# Mutating a nanobody against an acyl dehydratase

The target is an acyl dehydratase from Pseudomonadota: MATLEEIYHTCLYWDELEVGTEFSTAGRTITEADVVGFAGLTADFNRAHVDEEFAQQGPFGKRIAHGLLVASISVGLATRSMVHQLIETTQIAVMENTIKFVKPTLIGDTIHVDISVIEKRETSNPKRGVTIFRRLTKNQKGETLIDSRVVYLMKTRSITECLS

The starting nanobody, numbered sequentially rather than by an antibody scheme: QVQLQESGGGLVQPGGSLTLSCAASGYTSDIGVMGWFRQAPGKENEGVAAIYRYVSRKTYADSVKGRFTISRDNAKDTVYLRMNSLKPEDTAIYYCASISQEQVRPRLFEYWGQGTQVTVSS

Predicted complex (target, then binder):
Amino acid sequence: MATLEEIYHTCLYWDELEVGTEFSTAGRTITEADVVGFAGLTADFNRAHVDEEFAQQGPFGKRIAHGLLVASISVGLATRSMVHQLIETTQIAVMENTIKFVKPTLIGDTIHVDISVIEKRETSNPKRGVTIFRRLTKNQKGETLIDSRVVYLMKTRSITECLS
Amino acid sequence: QVQLQESGGGLVQPGGSLTLSCAASGYTSDIGVMGWFRQAPGKENEGVAAIYRYVSRKTYADSVKGRFTISRDNAKDTVYLRMNSLKPEDTAIYYCASISQEQVRPRLFEYWGQGTQVTVSS
């Protein structure tokens, strides 16, 4: 008798990712509570984020979300994607995250993240490989808000242990 | 919600071949993994094969390796099970099932088709 474990495996190794693979996250609305909470958590009380009267006179006409708040939520969305869930136990480290802030995020925007595998590299250790993802955070109009490049160190298939 | 519909079952002689189809409809963008299961009379449901979205992984039960091939046509939201060298022991109702791409860790096949009968006899 075949079990669920025989045909369904929850671990994905470096070898099984392919350059050009594309996937997307669920949507997430950025709320005033998010912005106020992040300001309190981080002490980033820049007036562009917390003072509507000040922001109305600014280039965007209203308060904008902290760039790093939106980047942090984007990471959270990525971790809930199927691919990232399957690599949770085979990733070793996130080595780099290069973040470009392309457009401001407004309170009320609904964001999602389009993710692609843009590069894979072998390492001198055959038990480890590097995967590079591009993450594009987009609003409800399809506009790119954040463009980031994330470098993962991952286990290869030569490491046979996998949490089941 | 996701709806799954199997087709392609039937009667075949030992050593013969059949191809099963599983057509998905509804919120198909949510599908992360598609699997085939079978239930023979008087036996428990068992996994046969699975195919993963976004990666090239395909898995098979030991009892069908080398004889069965799972494949996917993304344009049609359809998964196939090509069954070769069929044996009487392959006689069962075959079910298609899917896992949401956001639920991969719980190992729950959430959506199921109605099943299609495969009978292998001389």

Every structure and outcome here was predicted by computer, and none has been confirmed by experiment.

1. Predicted binding after G32P, in CDR1, was far worse than that of the starting sequence. The glycine had only grazed the target's M82, and with proline the nanobody could no longer be placed reliably. The loop may need a backbone shape that glycine allows and proline's ring forbids. The mutation was dropped.

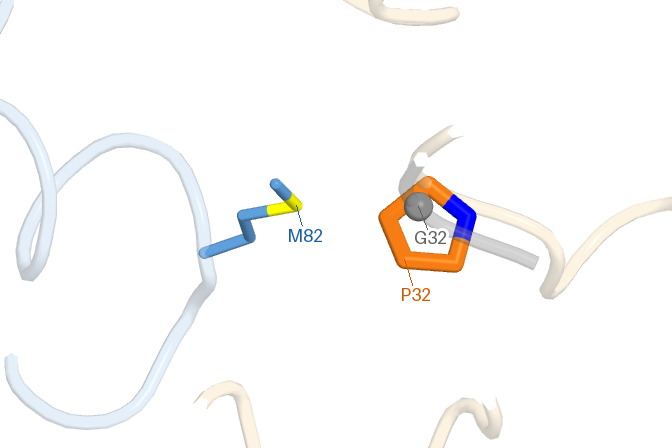
G32P beside the target's M82, with the old side chain in gray, the new one in orange and target residues in blue. Only one of the repeated predictions is pictured each time, with dashes for its possible hydrogen bonds; some don't hold up in repeat predictions, and the text doesn't count them.

2. Predicted engagement of the target by the R107G variant intensified. This CDR3 arginine had lain against the target's L4, Y8, T10 and S164 and formed a salt bridge with E5, whereas glycine just brushed L4 and Y8. The long side chain may have cost more in crowding or loop strain than its contacts repaid. This variant became the parent sequence.

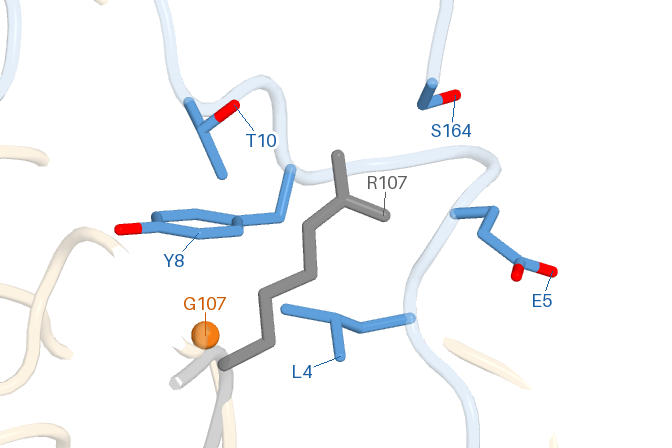
R107G with the target's L4, E5, Y8, T10 and S164.

3. For modelled binding, R105T in CDR3 was inconsequential. Arginine had rested on the target's Q85 and paired with E88, while the shorter threonine hardly reached Q85. The salt bridge was apparently dispensable, as can happen when water competes for both charges. The parent sequence stayed as it was.

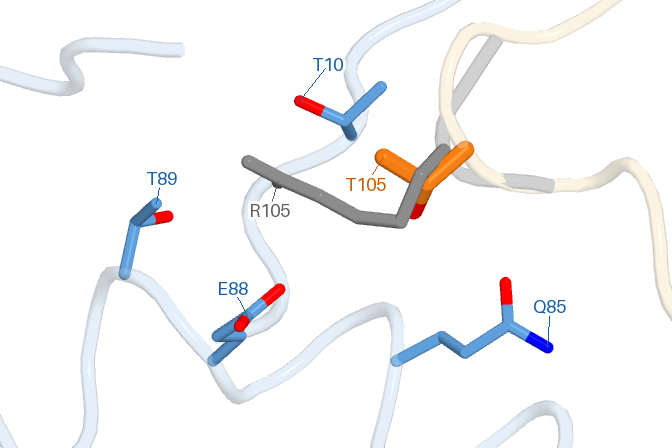
R105T with the target's T10, Q85, E88 and T89.

4. The thing to know about S56N, in CDR2, is that it greatly weakened the predicted interaction. Serine had skimmed the target's E16 and E18, and asparagine skimmed only E18. Elsewhere, the nanobody's R53 left the target's M82 and its A50 met I7. These small shifts do not explain so large a drop. The variant was set aside.

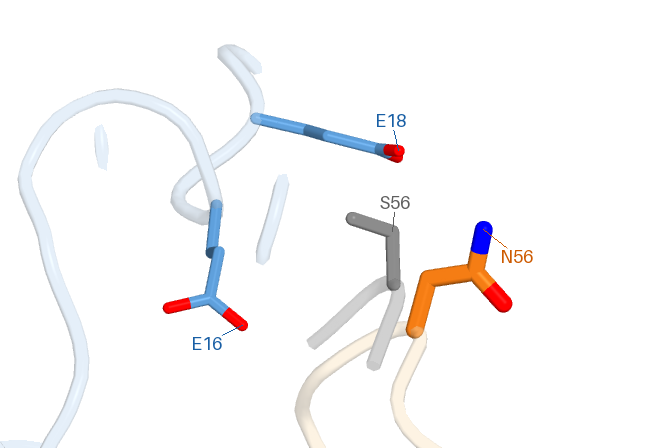
S56N with the target's E16 and E18.

5. Computed binding after Q103Y, in CDR3, was on par with that of the parent sequence. Neither glutamine nor tyrosine made steady contact with the target, so the ring had no evident partner. The nanobody's A50 again met the target's I7, without apparent benefit, and the parent sequence was retained.

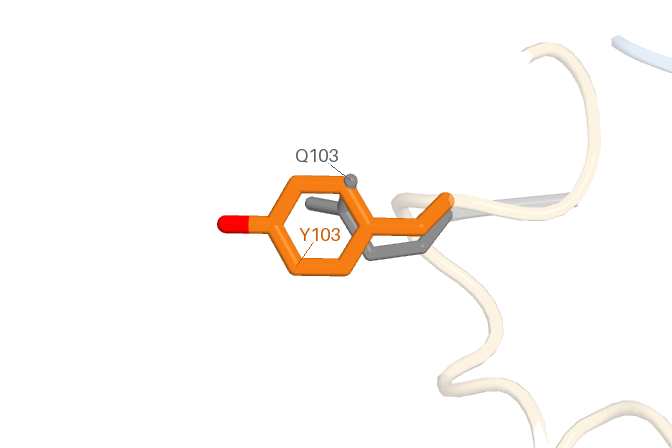
Q103Y, with no target residue close enough to draw.

6. With M34V, V55I, S56N and R105T together, predicted engagement intensified. Position 34 in CDR1 stayed off the interface, and I55 in CDR2 covered the target's L12 as valine had. N56 grazed the target's E18, and T105 traded arginine's salt bridge for a hydrogen bond to the backbone of Q85. The nanobody's A50 gained contact with I7, while its Y54, R57 and Q101 lost packing against V83, L12 and M82, respectively. No single mutation can take the credit, but the penalty seen for S56N alone evidently depended on context. All four entered the parent sequence.

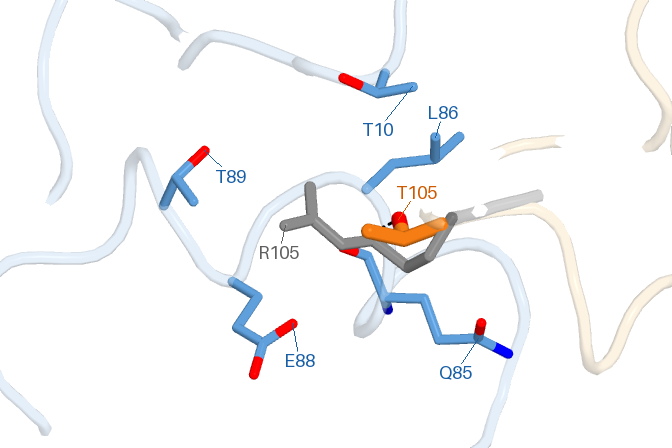
R105T, one of this variant's mutations, with the target's T10, Q85, L86, E88 and T89.

7. For predicted binding, the CDR3 pair S100P and P106R was beneficial. Position 100 had no steady target contact before or after. P106 had sat at the edge of the target's Y8 and T10, and R106 now hydrogen-bonded to Y8 through its own backbone. The framework also joined in: F37 met the target's M1, and E44 and N45 bonded to the backbone of A2. Proline lacks a backbone NH, so relocating it may have both reshaped the loop and freed a donor, though the two effects were not separated. Both mutations were carried forward.

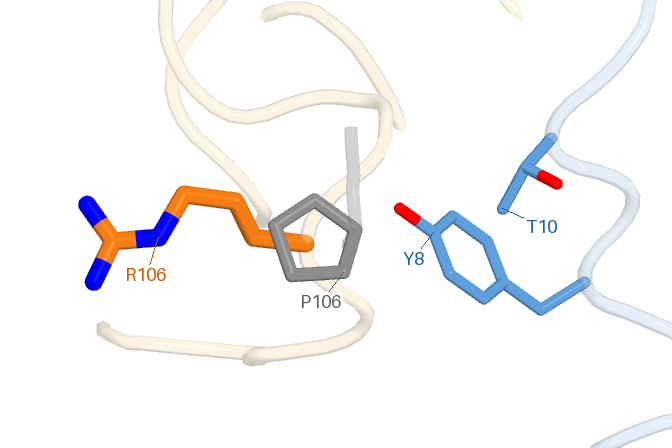
P106R with the target's Y8 and T10.

8. K58T, in CDR2, weakened the modelled interaction. Neither residue touched the target steadily, yet the new framework contacts with the target's M1 and A2 disappeared. The effect was presumably indirect, by a route the contacts do not reveal. Lysine stayed.

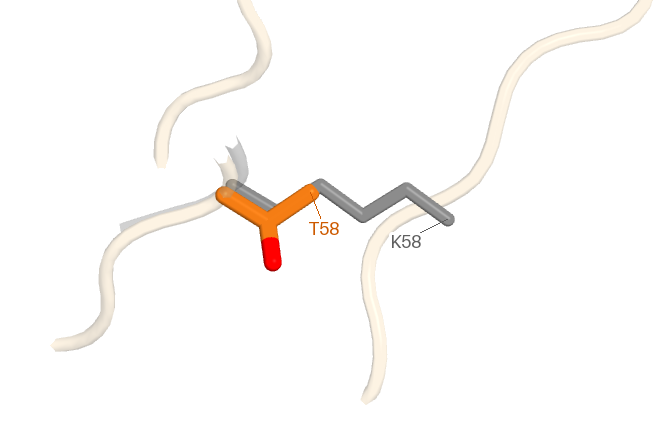
K58T, with no target residue near enough to be shown.

9. Predicted binding after G107F was worse than that of the parent sequence. By now, this CDR3 glycine had a backbone hydrogen bond to the target's Y8. Phenylalanine lost it and lay against L4, Y8, T10 and S164, as arginine once had, while the nanobody's F109 lost contact with L4. Two large side chains had thus trailed glycine, suggesting that bulk here obstructs a close backbone approach. Glycine was kept.

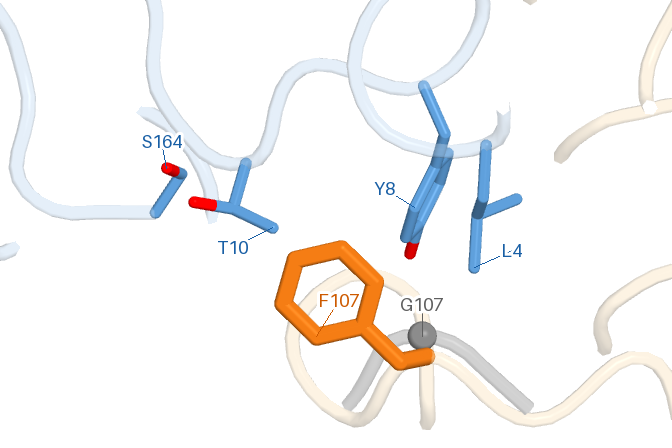
G107F with the target's L4, Y8, T10 and S164.

10. Computed engagement by the F109M variant waned. This CDR3 phenylalanine had nestled against the target's L4 and Y8, but methionine scarcely reached L4, and the framework contacts with M1 and A2 were lost. A flat, rigid ring probably fits this hydrophobic patch better than a flexible chain. The variant was discarded.

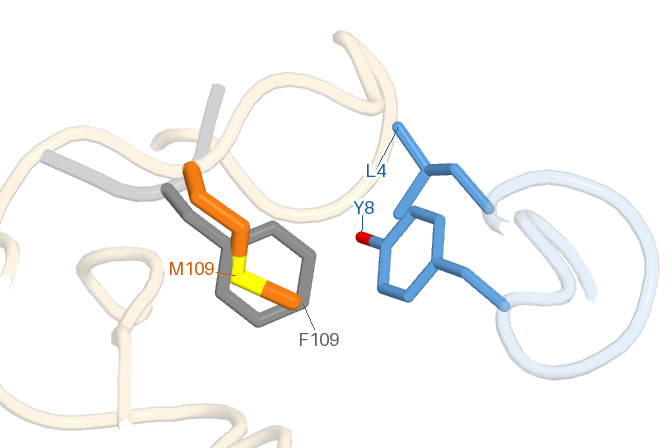
F109M with the target's L4 and Y8.

11. For predicted binding, the combination of Y52Q, Q101G, E102T and G107T was very harmful, leaving no trustworthy model of the complex. In CDR2, Y52 had bonded to the backbone of the target's H9 and leaned on M82. In CDR3, Q101 had also touched M82, the backbones of Q101 and E102 had bonded to Q85, and that of G107 to Y8. With so many anchors altered at once, the blame cannot be assigned. None of these mutations was adopted.

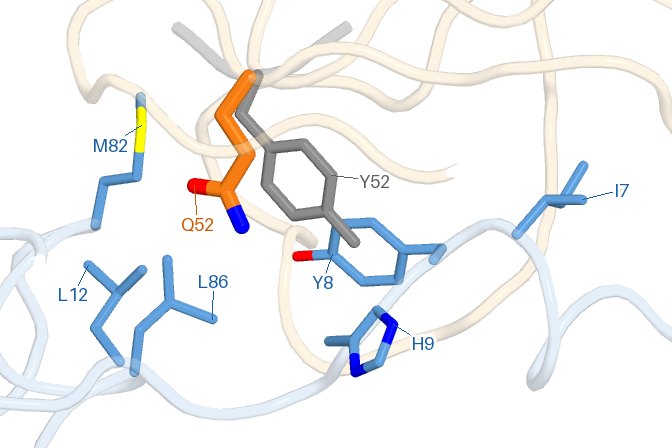
Y52Q, one of this variant's mutations, with the target's I7, Y8, H9, L12, M82 and L86.

12. The thing to know about T105N is that it weakened the predicted interaction. In the parent sequence, this CDR3 threonine fitted against the target's T10, Q85 and L86, with its backbone bonded to Y8. Asparagine kept touching Q85 and hydrogen-bonded to E88 and the Q85 backbone, but gave up Y8, T10 and L86. In this version of the loop, threonine's compact, methyl-bearing branch seemed worth more than extra polar bonds, and it remained.

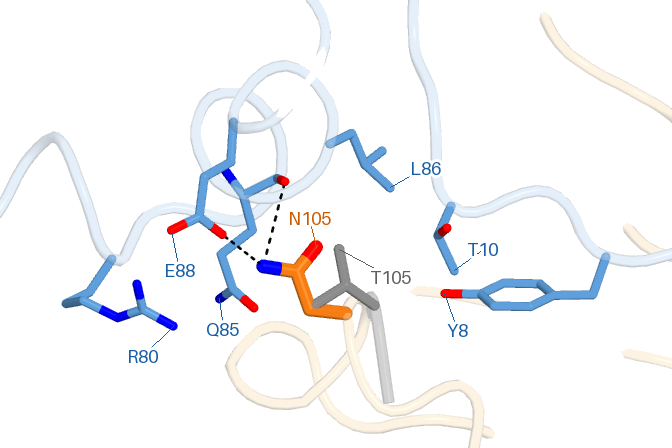
T105N with the target's Y8, T10, R80, Q85, L86 and E88.

13. Modelled binding after T59H, in CDR2, was far worse than that of the parent sequence. Threonine had both touched the target's I7 and hydrogen-bonded to its backbone, and histidine kept only the packing. The framework's F37 lost M1, L4 and I7, while the nanobody's Y52, I55 and Q101 picked up the target's L86, M82 and S24, respectively. The larger ring likely could not reproduce the hydroxyl's bond and nudged the nanobody away from the target's N-terminus. The mutation was rejected.

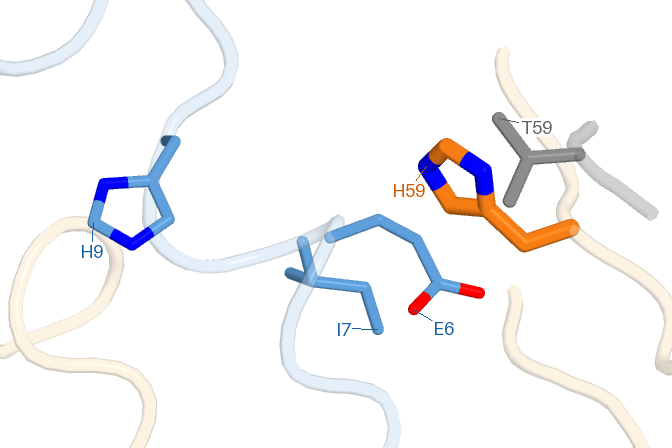
T59H with the target's E6, I7 and H9.

14. With Q103Y, now made in the remodelled CDR3, predicted engagement intensified. Glutamine had lightly touched the target's Y8 and Q85, and tyrosine only brushed Q85. Next door, the backbone of V104 gained a hydrogen bond to Q85. The nanobody's T59 also met H9, though its E44 lost the bond to A2. Since the same mutation had been neutral earlier, it may have helped by settling this particular loop. It joined the parent sequence.

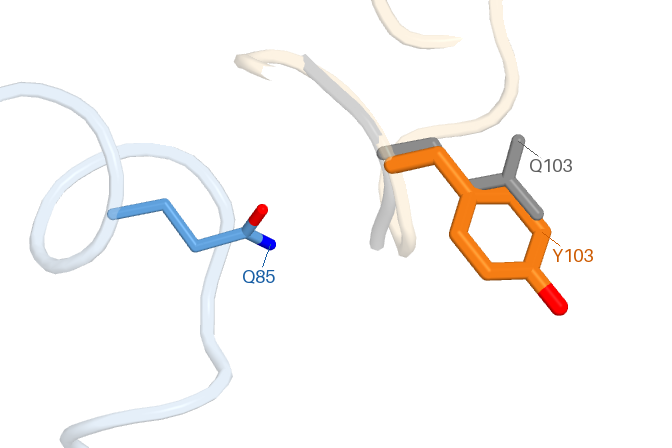
Q103Y with the target's Q85.

15. For computed binding, Y52F in CDR2 was very harmful. Tyrosine had touched the target's M82 and hydrogen-bonded to the backbone of I7 and H9. Phenylalanine, lacking only the hydroxyl, made neither bond and lay against I7, T10, M82 and L86 as the nanobody shifted position. New contacts from V33, T59 and Q101 did not compensate, and the framework lost packing against the target's I7 and A2. The hydroxyl appears to hold the interface in register, so tyrosine stayed.

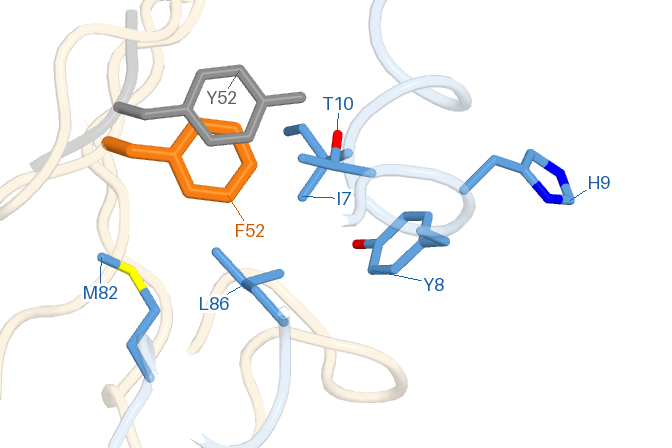
Y52F with the target's I7, Y8, H9, T10, M82 and L86.

The best design was variant 14, with a confidently modelled interface and far better predicted binding than the start. It carried M34V, V55I, S56N, S100P, Q103Y, R105T, P106R and R107G: QVQLQESGGGLVQPGGSLTLSCAASGYTSDIGVVGWFRQAPGKENEGVAAIYRYINRKTYADSVKGRFTISRDNAKDTVYLRMNSLKPEDTAIYYCASIPQEYVTRGLFEYWGQGTQVTVSS

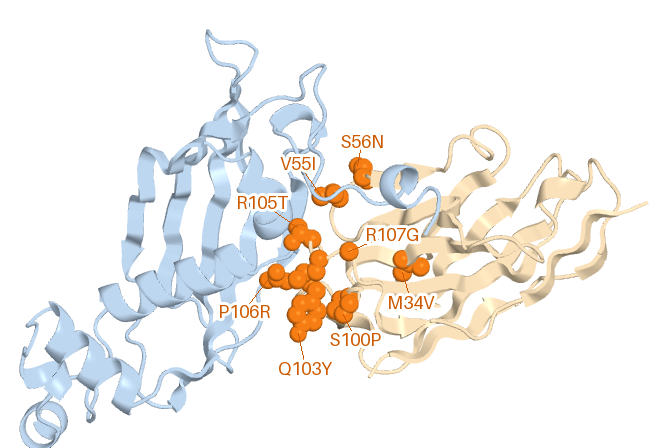
The final complex, with the target in pale blue, the nanobody in pale orange and side chains that differ from the start as orange spheres.

The predictions favor a binder that grips the target's N-terminal stretch, especially I7, Y8 and H9, together with the helix bearing M82, Q85 and L86. In CDR2, that means a hydroxyl-bearing ring at 52 and a small hydroxyl side chain at 59, both bonding to the target's backbone. In CDR3, it means a compact threonine at 105, glycine at 107 and an aromatic ring at 109, with the backbone of 104 to 107 close to the target's Y8. The nanobody's R57, paired with the target's E16, and its framework F37, against M1, L4 and I7, also contributed contacts, though neither was mutated.

The predictions argue against proline at the nanobody's position 32, bulk at 59 or 107, removing the hydroxyl at 52 and swapping K58 for threonine. They also caution against judging a mutation by its added contacts or in only one background, since S56N and Q103Y each fared differently as the surrounding sequence changed.